# A nanobody against an Endozoicomonas helicase

The starting design was a 125-residue nanobody, modelled against a mostly helical patch of an Endozoicomonas helicase, possibly a single domain of it. All structures and binding effects here were computed, and none was measured.

Target: MKFRMLLWILGQMMKRASKKSAAFQKTLKDQNLTFQLSSKDGVARHFVVKDEKVYPKSGTTSEPTFELSFSSAKKGFEILTAKKSQVAFMKGVQEKDIIASGDLSKIMWFQSMTAAMKR

Starting nanobody: DVQLVESGGGLVNPGGSLRLSCAASGRTVSDTIMGWFRQAPGKEREFVVAILPNGLTHDAVSLEGRFTISRDNAKNTVYLQINSLRPEDTAVYYCASPRDDDTDTDDIEDFFGYWGQGTLVTVSS

A model of the two together, with the target as the first chain:
Amino acid sequence: MKFRMLLWILGQMMKRASKKSAAFQKTLKDQNLTFQLSSKDGVARHFVVKDEKVYPKSGTTSEPTFELSFSSAKKGFEILTAKKSQVAFMKGVQEKDIIASGDLSKIMWFQSMTAAMKR
Amino acid sequence: DVQLVESGGGLVNPGGSLRLSCAASGRTVSDTIMGWFRQAPGKEREFVVAILPNGLTHDAVSLEGRFTISRDNAKNTVYLQINSLRPEDTAVYYCASPRDDDTDTDDIEDFFGYWGQGTLVTVSS
């Protein structure tokens, strides 16, 4: 419900920022990856990043570069929309509300990319 | 139950500015996605801008950043600041809040299920 809407909106925000935001465009330079945002109760979207563009896709993909899996759609919505996103993310990892898998070095990239959207 | 009441519409000159308000009840505006839409005479309702609980916003590309959404959590109210007004901005402006159910769609309007009655903005030509 709210998490599915959020993932769709985030995808549209990334697409627009790739065309209009210099800060966001910089984070996409030389990136070629697919990331997945999902919840254990069945919500998922994945995002292909290549050629300095973002391609949001519905559903899961096999072998994403990295995945953030939330314990529930409700938790995913709360963490990704928290005012203090870094704090909420770290707390979510500590409390096992977020399970990260794949190339975890890209988590830092993900955080810098989302921070660039907020500008 | 969810109620949204828009206000602040009126007649404005081109190049001017206007702030619309949306007073909400039955839903906390800081805990949900809130959106503004508009419907010009003879046209379909179109998306203007949305705000997420964390303050991130998403606006329609065609509006060139002239529309800014904000909120006052103490008053449970969402605002739409409209700048550099043009005659084509003449429309009824609607505040909207998401559906309660799980919607599987690629159209942003379909995620919204609670609508105010609208407030008219007229920009003189």

Numbering is sequential along each chain and follows no antibody scheme.

All three binding loops met the target's first helix. In CDR1, I33 lay against target M5, I9 and F77. In CDR2, L52, L56, H58 and D59 reached target L6, Q12, M13 and R16, while P53 and N54 sat by target T81. In CDR3, P98, I108, F111 and F112 covered target M5, W8 and I9, with D102 and D104 beside target R4.

## The hydrophobic face of the first helix

L52->Y with F111->W in the binder was expected to lower affinity sharply. L52 had rested on target L6, and F111 on target M5 and W8. The mutant could not be placed reliably. Both replacements were larger, so crowding was plausible, but neither could be blamed alone.

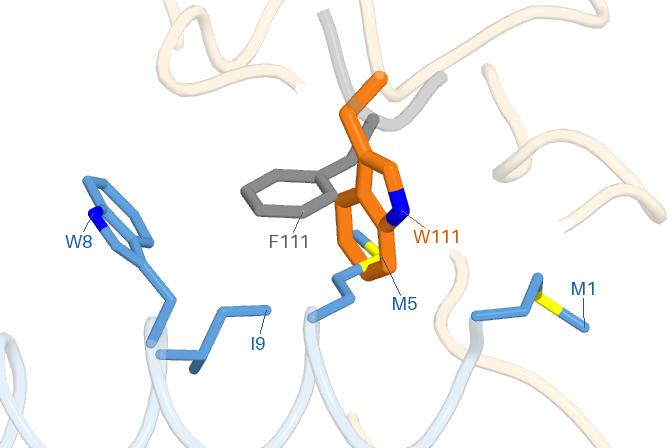
F111->W overlaid on the earlier pose, with the old side chain gray, the new one orange and target M1, M5, W8 and I9 blue. Only one of the repeated predictions is pictured each time, with dashes for its possible hydrogen bonds; the text follows the consensus of the predictions, so the two can differ.

With I33->W, the prediction left the starting design much the better binder. I33 had fitted among target M5, I9 and F77, and no dependable pose emerged with tryptophan. The indole was probably too bulky for that space.

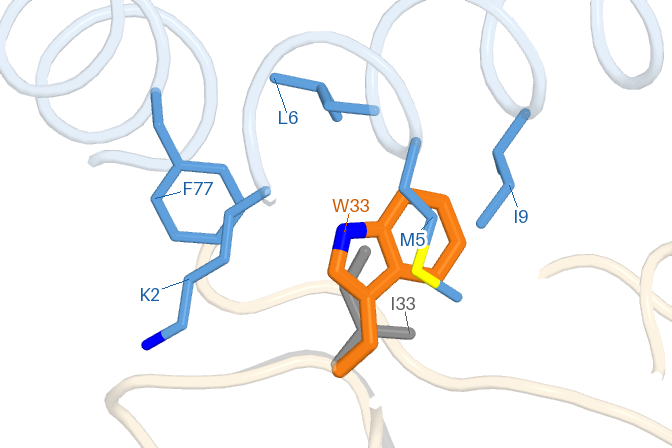
I33->W overlaid on the earlier pose, near target K2, M5, L6, I9 and F77.

## The charged ends of the helix

Next came D104->E, predicted to enhance binding. Binder D104 had only leaned on target R4, whereas E104 formed a salt bridge with it. The extra methylene probably brought the carboxylate within reach of the arginine's charge. This mutant became the best design so far.

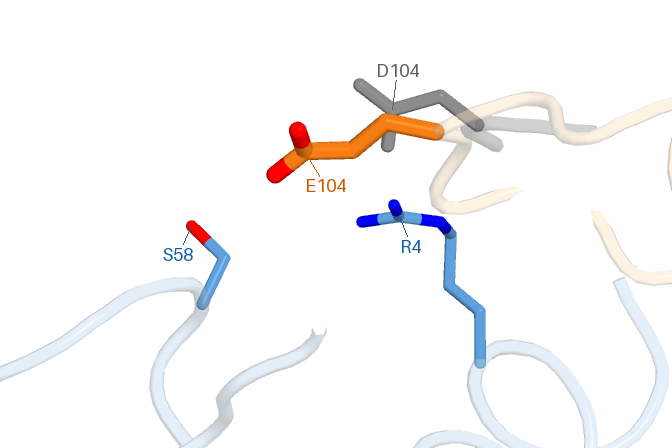
D104->E with target R4 and S58.

Adding D59->N and T103->V was expected to raise affinity, and both were carried forward. Binder position 59 kept its backbone hydrogen bond to target R16 but lost its salt bridge, and framework E64 paired with that arginine instead. Binder T103 had grazed target M1 and R4, while V103 grazed only R4. The exchange of acidic partners may have helped, but the two mutations were never separated.

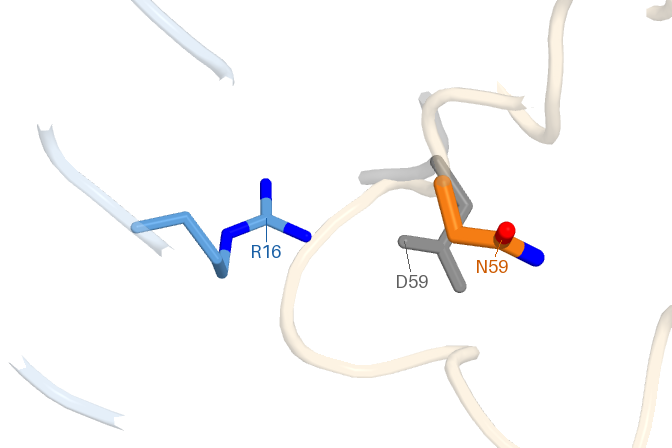
D59->N beside target R16.

With R99->G, the best design so far was roughly matched in predicted binding, and the mutation was not kept. Binder R99 had held no lasting contact, and glycine only brushed target M1, which suggested a minor role for this side chain. The bridge from binder E64 to target R16 disappeared without evident cost.

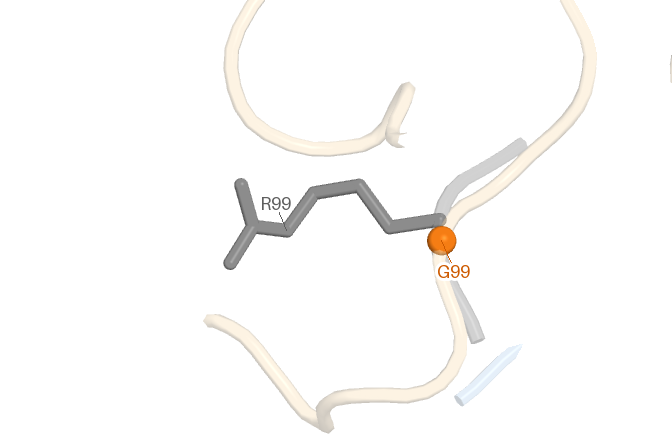
R99->G, with no target residue near enough to draw.

## Around target W8 and T81

For T105->I with I108->L, the predicted call was greatly reduced binding. Binder T105 had skimmed target W8, while I108 had nestled against W8 and I9. The mutant had no trustworthy pose. Leucine branches differently from isoleucine and may have fitted poorly, though the lost hydroxyl or added bulk at 105 could also have mattered.

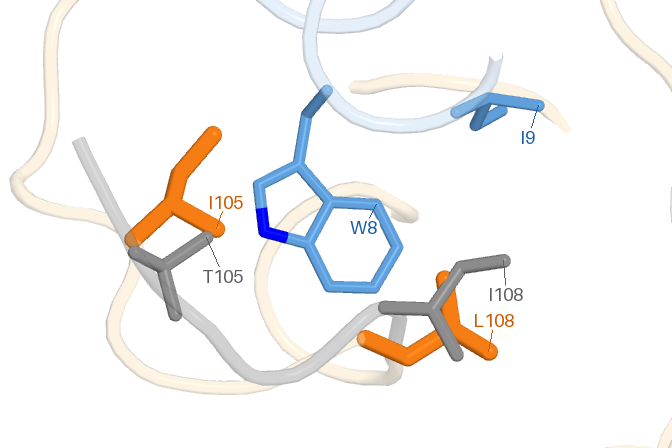
I108->L and T105->I overlaid on the earlier pose, beside target W8 and I9.

P53->T in the binder was expected to lower affinity substantially. Proline had contacted target F77 and T81, but threonine kept only F77. Binder L52 also left target L6, and the backbone hydrogen bonds from binder N54 to target T81 and binder N59 to target R16 were lost. Such widespread losses suggested that the rigid proline had held CDR2 in shape.

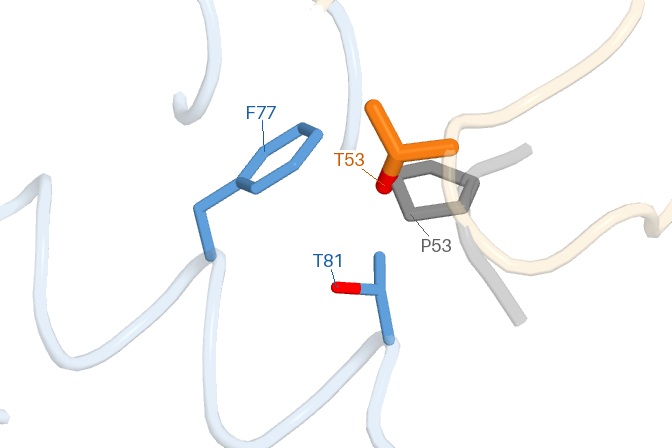
P53->T with target F77 and T81.

## The acidic stretch of CDR3

Set against D102->F, the best design so far was predicted to bind far more strongly. Binder D102 had lain against target M1 and R4 and formed a salt bridge with R4. Phenylalanine gave no reliable pose, perhaps because it removed the charge and put a large ring in its place.

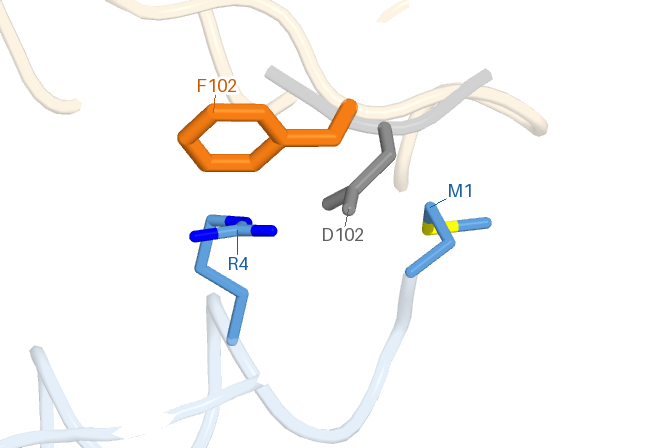
D102->F overlaid on the earlier pose, near target M1 and R4.

The call on D106->L was a large drop in predicted binding. Binder D106 had hydrogen-bonded to target W8, which leucine scarcely reached. Tryptophan is largely hydrophobic, but its ring NH can donate a hydrogen bond, so losing a polar partner was a likely explanation.

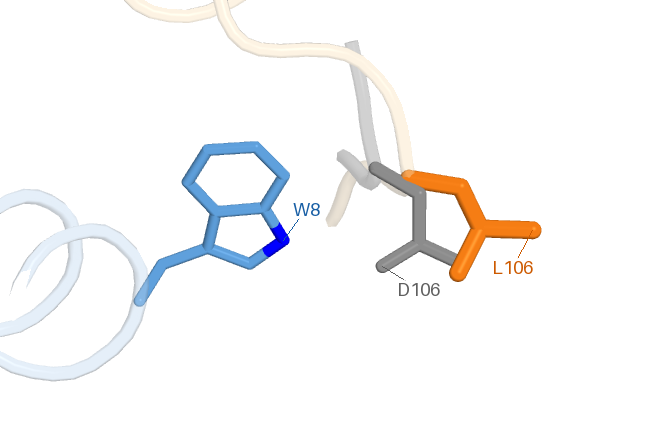
D106->L beside target W8.

D101->V with D102->E was expected to lower affinity markedly. Binder position 101 made only glancing contact with target M1 before and after. E102 still lay against target M1 and R4, but the salt bridge was gone. The lengthening favored at 104 may have misplaced the charge here, although valine could have contributed by altering the loop.

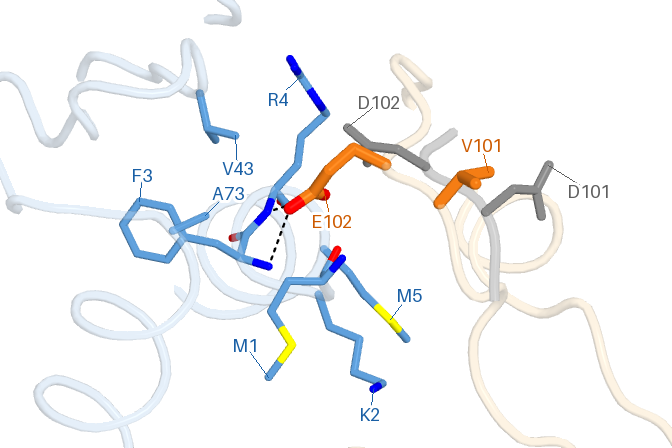
D102->E and D101->V, with target residues including M1, K2, R4 and M5.

## Around target M5, L6 and I9

With L52->Q and F111->Q, the best design so far remained much the better predicted binder. The original side chains had covered target L6, M5 and W8, and the mutant found no convincing placement. Polar amides probably suited this greasy surface poorly. Both the larger pair and the polar pair had now fared badly, suggesting that shape and hydrophobicity each mattered.

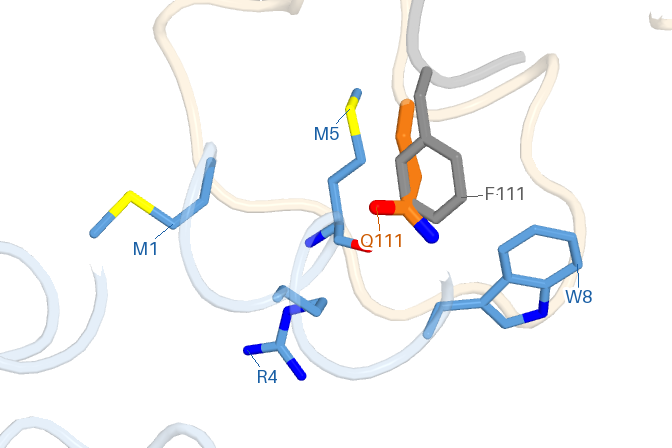
F111->Q with target M1, R4, M5 and W8.

Then came I33->L with I108->Q, predicted to reduce binding severely. Binder I33 had contacted target M5, I9 and F77, and I108 target W8 and I9. The new pose was too uncertain to read. Altered branching at 33, polarity at 108, or both could have disturbed the packing around I9.

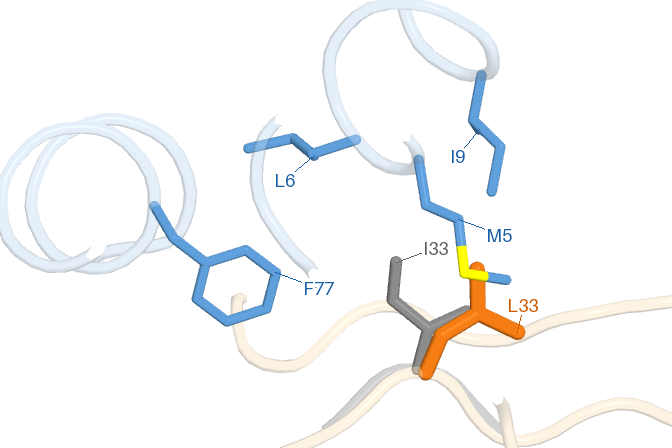
I33->L overlaid on the earlier pose, among target M5, L6, I9 and F77.

I108->F alone was expected to lower affinity greatly. Phenylalanine kept the contacts with target W8 and I9 and added M5. However, binder V61 lost its packing against target R16, as did binder D102 against target R4. The ring may have shifted the nanobody, gaining contact in the middle of the helix at the expense of both ends.

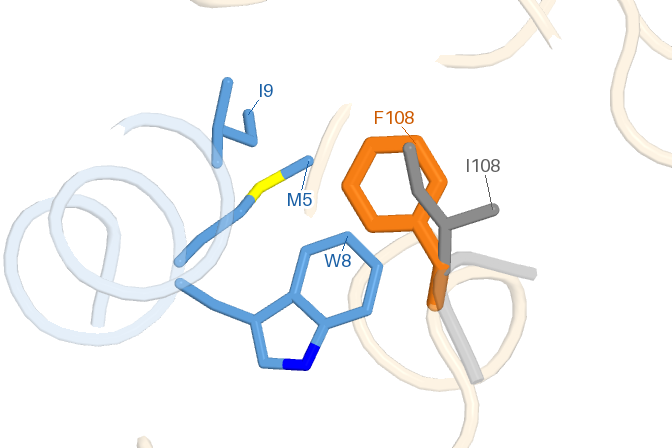
I108->F with target M5, W8 and I9.

## CDR1 beside target K2

With T32->D, the best design so far was outperformed in predicted binding. Binder T32 had hardly reached target K2, whereas aspartate settled against the lysine and formed a salt bridge. As at 104, the gain seemed to come from pairing with a nearby positive charge while leaving the hydrophobic center alone. The mutation was carried forward.

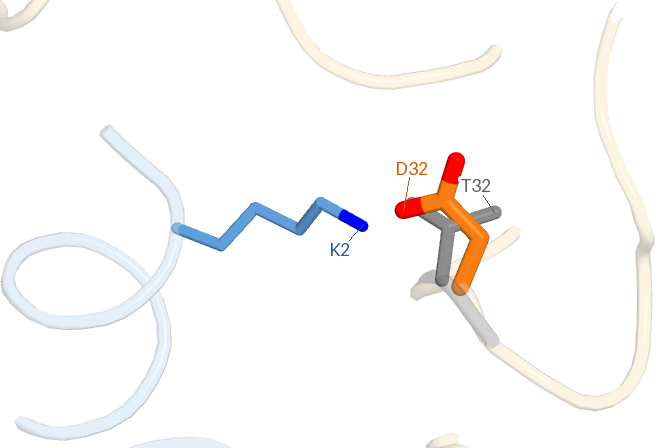
T32->D beside target K2.

## The CDR2 tip and the CDR3 aromatics

For N54->S with F112->I, the predicted call was reduced binding. Binder S54 kept the backbone hydrogen bond and packing with target T81, but lacked asparagine's contact with K83. Binder F112 had rested on target M5, which isoleucine only grazed, and binder I108 lost target I9. New contacts appeared from binder V103 and E104 to target R4, along with a salt bridge from binder D106 to target R45. These apparently did not offset the lost packing, and neither mutation was kept.

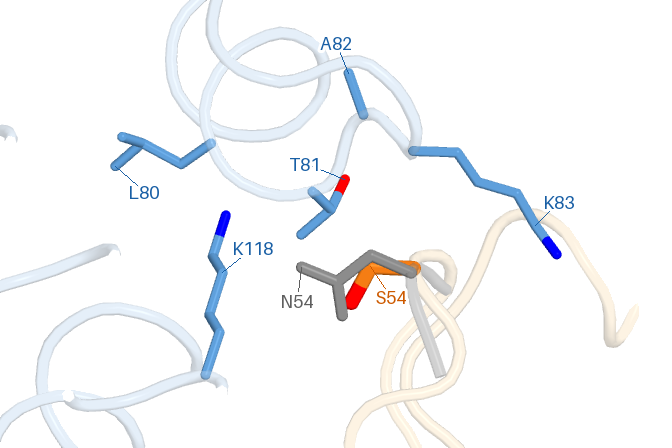
N54->S with target L80, T81, A82, K83 and K118.

F111->Y in the binder was expected to leave affinity about intact, and it was not adopted. Tyrosine covered target M5 and W8 as phenylalanine had, suggesting room for a hydroxyl on the ring. Binder E104 gained packing against target R4 and binder T105 a backbone hydrogen bond to target W8, while binder I108 lost target I9.

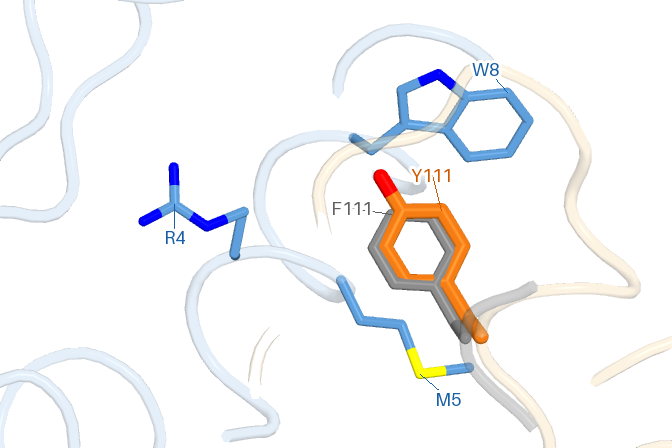
F111->Y with target R4, M5 and W8.

## The whole interface

The best design overall carried T32->D, D59->N, T103->V and D104->E. It was predicted to bind far better than the start, and its interface was modelled with confidence.

Final nanobody: DVQLVESGGGLVNPGGSLRLSCAASGRTVSDDIMGWFRQAPGKEREFVVAILPNGLTHNAVSLEGRFTISRDNAKNTVYLQINSLRPEDTAVYYCASPRDDDVETDDIEDFFGYWGQGTLVTVSS

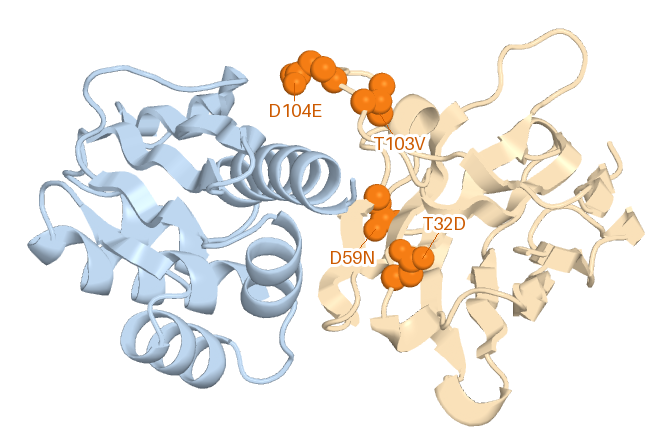
The final complex, with the target pale blue, the binder pale orange and side chains that differ from the start as orange spheres.

The predictions favored a closely fitted hydrophobic center over target M5, L6, W8, I9 and F77. In the binder, that meant isoleucine at 33 and 108 and phenylalanine or tyrosine at 111. L52 and F112 belonged to the same patch, though they were changed only alongside other residues. Proline at 53 appeared to support CDR2 and the backbone hydrogen bond from N54 to target T81.

Around that center, the predictions favored well-placed acids on the binder: D32 for target K2, D102 and E104 for target R4, and D106 as a hydrogen-bond partner for target W8. Target R16 was met by binder N59, V61 and E64, so an acid at 59 was dispensable, at least alongside V103. The models argued against large aromatics at 33 or 108 and hydrophobic replacements at 102 or 106, and, less directly, against polar amides in the center. Extra contacts brought no predicted gain when existing packing was lost with them.